User: The target is an HTH TetR-type domain-containing protein: MLTPEAVLEAVEPLFYGRGVQQVGMDQVRAASGASLKRLYQLFPSKDALVEAYLLRRDERWRRSVAQYADARPEPLLAVFDWLHDWFSEPDFRGCAFVNSFGELGASCPPVAETARAHKLAFREYLVGIAPTPELADHALLLAEGAITMAAVTGSAEPARQAKRALLALLGDGGEHGADAG
The starting design is a 92-residue minibinder: GLRQDARETREAIAHARRVLAEVRARIADLRAAIRELGRSGSPEARRERRQAIAQLNHNIDGEAEQIDMLRGLRAELRETERQIRREERRGS

Folding the sequences together gives this model.
């Protein structure tokens, strides 16, 4: 008997790799092996399936980065090491939430809200591990910029660039506008 | 078995009809909102109207999806019922 988890596992590479608008329910049935009856019992519409996909990805993504970073001496910096590893994966296609927001944010309020909730939850995680809320917000912008640039350029180097920028911010107490001394 | 499969398919059909009705009601509400927003010339009303049009188009696609799904479920039920009748004839 197919479970919601089994269906979501089967469709994730389709939704993430191709975009949610490019994947029809016929492709979902083919990838999951679900009968039409079973698929509808689990997900009464494509919108329900897309929302479930995003919620599952949110939980797994946030847990993965937190588990990695929390195990390190400097968790905030370690987030960027985790990003580098993620960008280096062969199936990396950028942020699923930004991608889905670009596709459906104006036309599907649940997708817009899920994307917003994901970014706020990630921000809250960074606030919990950063020296100040300001540095957490800087780290968030650097992380999001790195994700976007890695997706567009096909390179993991933006994670290293963003980490170097964060290190400068963490150490920059005396250089700001004070070159006269 | 076949009889349980038929019952589950009938339940899915009933649920799909309710979802289709909900989508149609939302389409009607969006059409009404688009008309009302069109009576105002304010920048806010124009922005809201564009958003409502995008939502309408998305729900029209969702309606078509639900209709296709319902059609498929009804075909599945007919096939299951045919198999039940075939089994009953073999047993009599």
Where do they meet?

Advisor: Binder helices 1 and 2 lie against a mostly helical site. On the target, it runs from L36, K37 and Y40, past loop residues P44 and S45, to D47 and the nearby S107, C108 and P109. Every structure and outcome here is computed, and none is measured.

User: What happens with A16L in helix 1, plus Q55Y and D68A in helix 2?

Advisor: Predicted affinity rises, and this variant becomes the incumbent. L16 keeps alanine's contact with target Y40, though not its backbone hydrogen bond, while binder A12 and H15 gain contacts with Y40. Y55 lies against target S107 and P109, as glutamine does. Position 68 has no lasting contact either way. The edits arrive together, so none can be credited alone.

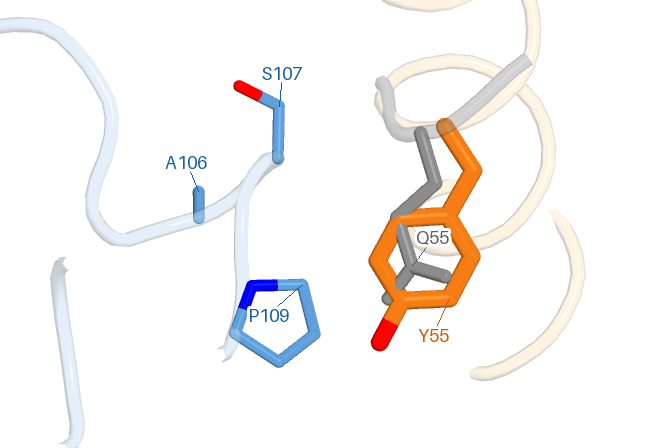
Q55Y beside target A106, S107 and P109, with the old side chain gray, the new one orange and target residues blue. Dashes in these pictures mark polar contacts in a single prediction; some don't hold up in repeat predictions, and the text doesn't count them.

User: What about reversing just one, with L16A?

Advisor: The modelled interaction gets much weaker. Alanine still touches target Y40, but binder A12 no longer does. Leucine's larger nonpolar surface probably covers the aromatic ring better than a methyl group can. L16 stays.

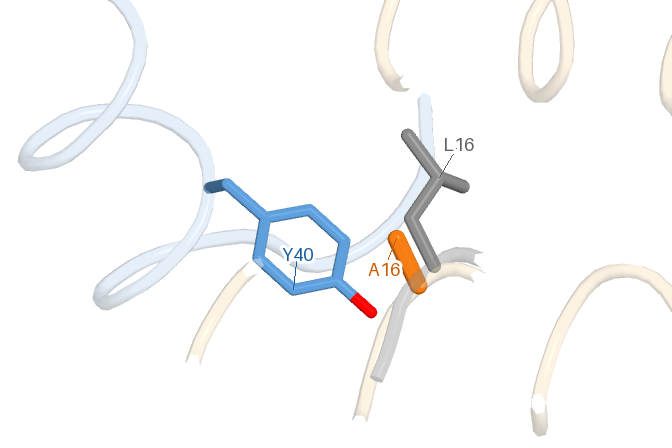
L16A next to target Y40.

User: And A12L, one turn earlier in that helix?

Advisor: Predicted affinity is about the same, so A12 remains. Leucine extends the contact from target Y40 to K37 and Q41. However, binder E8 and L73 lose packing against K37, and H15 loses its hydrogen bond to Y40. The gains and losses may cancel.

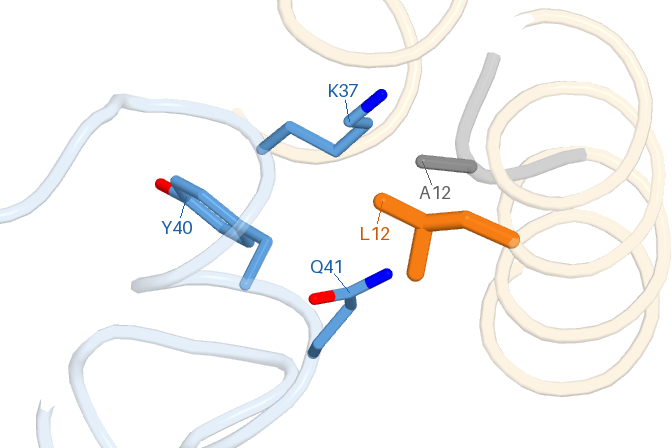
A12L among target K37, Y40 and Q41.

User: How does M69A in helix 2 fare?

Advisor: It is favored by the calculation and joins the incumbent. Methionine touches target M25, L36 and Y40, whereas alanine touches only Y40, and binder A12, H15 and E76 also lose contacts. In exchange, binder E65 gains a hydrogen bond to Y40 and settles against S45. The smaller side chain may let helix 2 seat better.

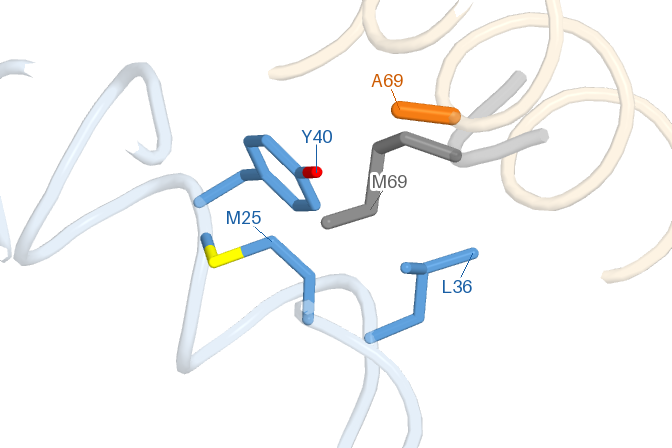
M69A with target M25, L36 and Y40.

User: What does E8I in helix 1 do?

Advisor: Predicted affinity falls sharply, so E8 is kept. Isoleucine still rests against target K37 but cannot replace glutamate's salt bridge, and the bridge from binder D5 to K37 disappears too. This lysine appears to need an opposite charge nearby.

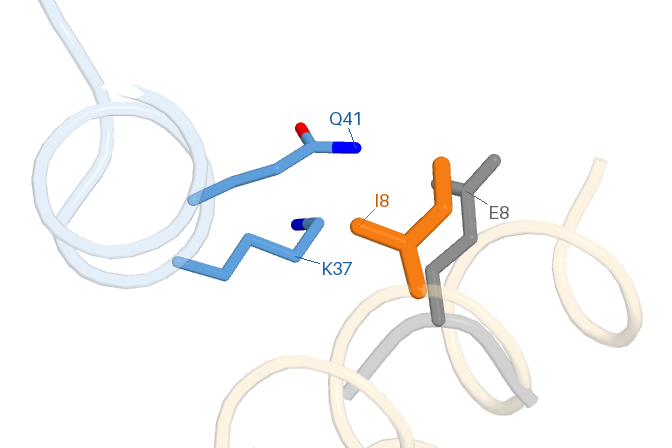
E8I near target K37 and Q41.

User: And a larger ring in helix 2, with H58Y?

Advisor: It scores far below the incumbent. Both side chains hydrogen-bond to target D47, but tyrosine trades S107 and C108 for K46 and L104. Binder R26 gains a salt bridge to D47, while E65 loses its hydrogen bond to Y40 and its contact with S45. The bulkier ring seems to push the binder into a less favorable position.

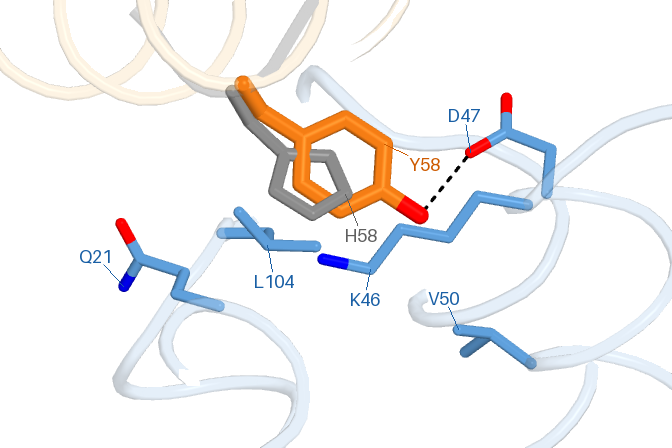
H58Y with target Q21, K46, D47, V50 and L104, the old binder superposed on the new pose.

User: Does L73I, further along helix 2, change anything?

Advisor: Predicted affinity is essentially unchanged, and L73 stays. Either isomer offers a nonpolar surface to target L36 and K37. Around K37, binder T9 gains a contact, E8 loses its packing and D5 loses its salt bridge, which suggests that D5's bridge is not crucial by itself.

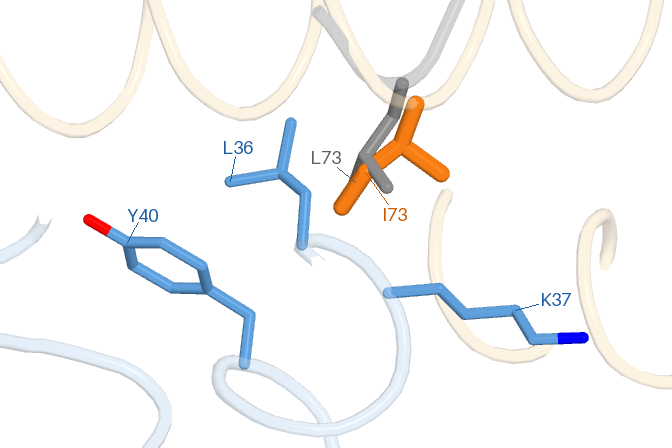
L73I beside target L36, K37 and Y40.

User: What about Y55M?

Advisor: The modelled interaction gets stronger, making this the new incumbent. Methionine keeps tyrosine's contacts with target S107 and P109 and gives up A106. A flexible nonpolar chain may fit against the proline better than a rigid ring, though the contacts alone do not explain the gain.

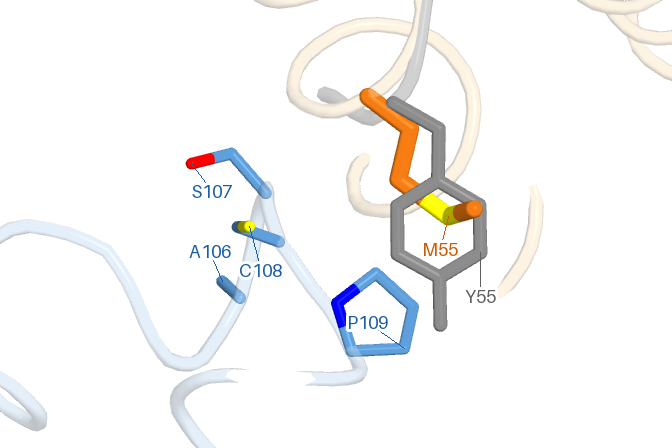
Y55M against target A106, S107, C108 and P109.

User: And its neighbor, with A54S?

Advisor: It scores about level with the incumbent, which keeps A54. Both small side chains touch target S107, and the added hydroxyl finds no hydrogen bond across the interface.

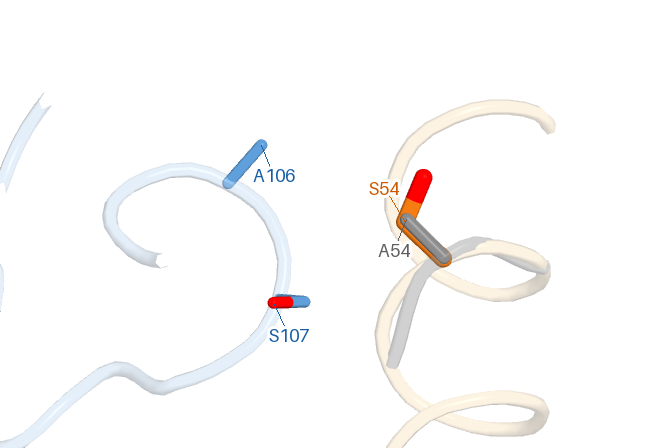
A54S near target A106 and S107.

User: How do V19A, M55Y and E65D do together?

Advisor: Predicted affinity is lower, so none is adopted. A19 meets target P44, which valine only grazes, and Y55 adds C108 and P110 to its contacts. D65 loses glutamate's hydrogen bonds to target Y40 and the K46 backbone, along with its packing. That loss is a plausible cause, but tyrosine already scores below methionine at 55.

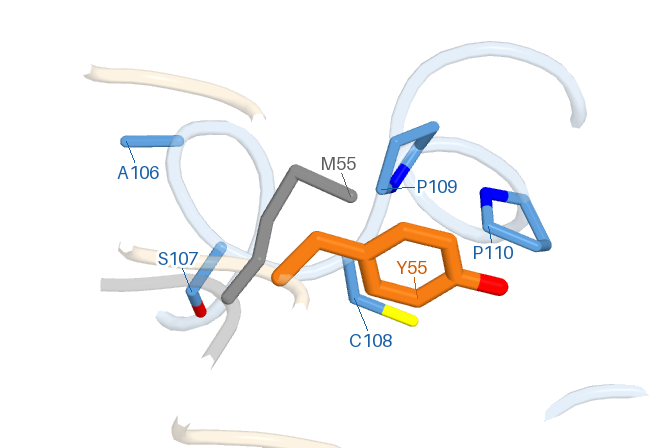
M55Y with target A106, S107, C108, P109 and P110.

User: What about E8T, V19L and A69S?

Advisor: The combination is strongly disfavored by the calculation. T8 replaces the salt bridge to target K37 with a hydrogen bond, and binder D5 loses its bridge as well. L19 rests against target P44. S69 gains a hydrogen bond to Y40, while binder E65 loses its own and reaches target M25. The lost charge pairing echoes E8I, although the cost cannot be assigned to one edit.

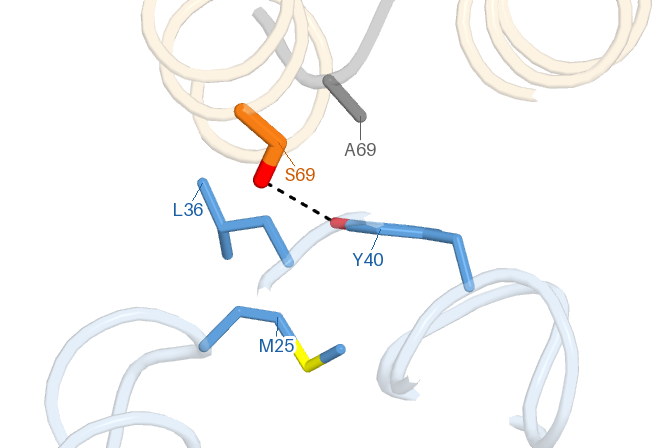
A69S beside target M25, L36 and Y40.

User: And L16V with M55Y and E65D?

Advisor: This variant scores below the incumbent. The shorter V16 keeps target Y40 but no longer reaches P44, and Y55 adds A106. D65 again has no lasting contact, and binder E8 loses its salt bridge to K37. With so much changing, valine's own effect is unclear.

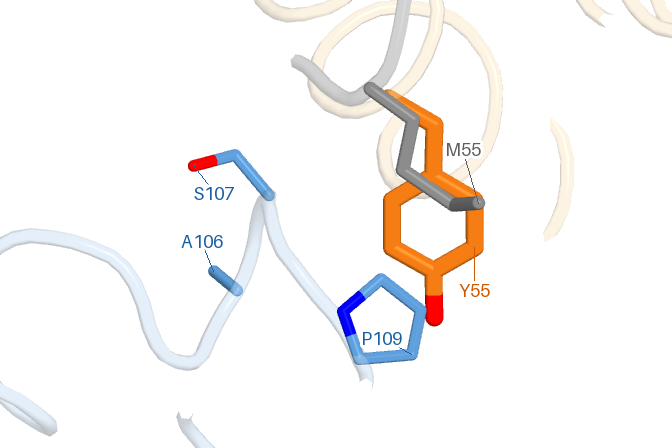
M55Y next to target A106, S107 and P109.

User: What does Q66T in helix 2 do?

Advisor: Predicted affinity falls, and Q66 stays. Glutamine hydrogen-bonds to the backbone of target P44, while threonine, probably too short, makes no lasting contact. Neighboring binder E65 also loses its packing against Y40 and S45.

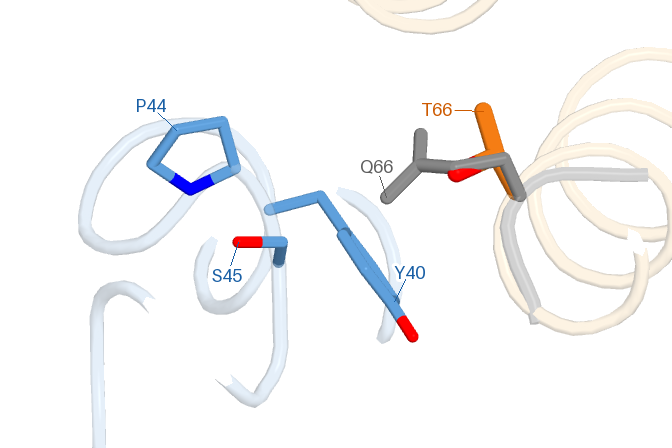
Q66T near target Y40, P44 and S45.

User: How about L16I, P43R and M55Y?

Advisor: The modelled interaction gets weaker. I16 touches target Y40 but loses P44, and Y55 again adds A106. Binder position 43 stays clear of the interface with either residue. The return to tyrosine could account for the decline, so isoleucine's share is uncertain.

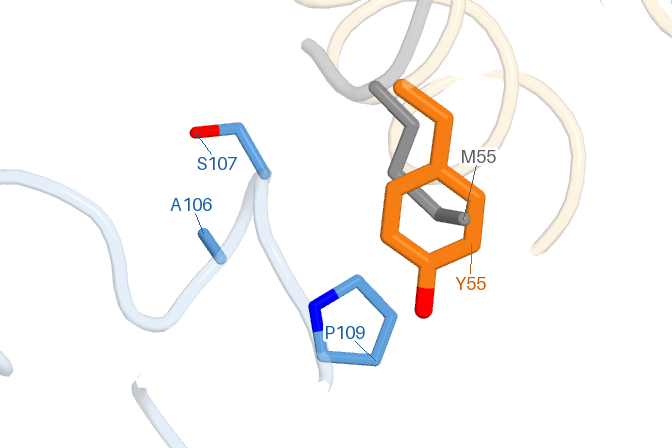
M55Y alongside target A106, S107 and P109.

User: And E65D on its own?

Advisor: Predicted affinity is lower, so E65 remains. Glutamate lies against target Y40, S45 and K46, hydrogen-bonding to Y40 and the K46 backbone. Aspartate has the same charge but is one methylene shorter and only brushes Y40. Reach therefore seems to matter here, and this edit probably contributes to both earlier declines that include it.

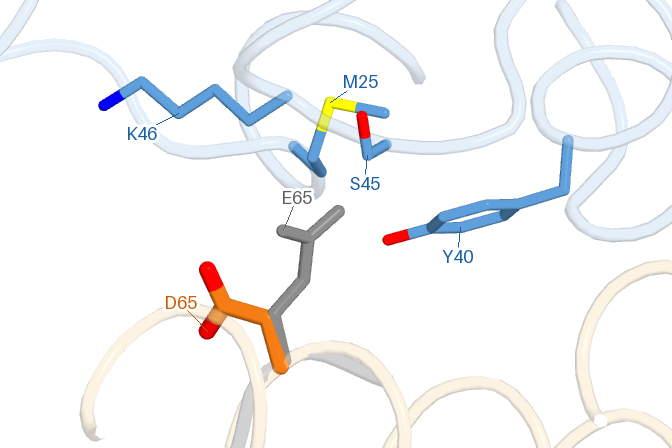
E65D with target M25, Y40, S45 and K46.

User: Which design is best overall?

Advisor: The Y55M variant, which carries A16L, Q55M, D68A and M69A relative to the start. Its predicted affinity is far higher than the starting design's, and its interface is modelled with confidence.
Its sequence is: GLRQDARETREAIAHLRRVLAEVRARIADLRAAIRELGRSGSPEARRERRQAIAMLNHNIDGEAEQIAALRGLRAELRETERQIRREERRGS

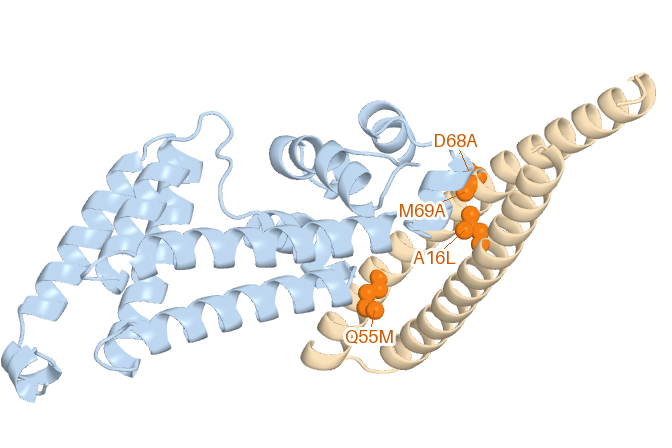
The whole final complex, with the target pale blue, the binder pale orange and side chains that differ from the start as orange spheres.

User: So what does this target want from a binder?

Advisor: Around target Y40, the predictions favor a sizeable nonpolar side chain at binder position 16, as leucine provides, and a small alanine at 69. They favor long polar side chains at 65 and 66: glutamate to reach Y40 and the K46 backbone, and glutamine to reach the P44 backbone. Target K37 is best met by an acidic E8, supported by D5, with leucine or isoleucine at 73 covering L36 and K37.

At the other end of the site, the calculation prefers histidine at 58 for target D47, S107 and C108, and methionine at 55 against S107 and P109. Alanine and serine both suit 54.

The predictions argue against removing the charge at 8, shrinking 16 to alanine, shortening 65 or 66, restoring methionine at 69, and placing tyrosine at 55 or 58. Extra contacts alone do not reliably raise predicted affinity, since a larger side chain can cost its neighbors theirs.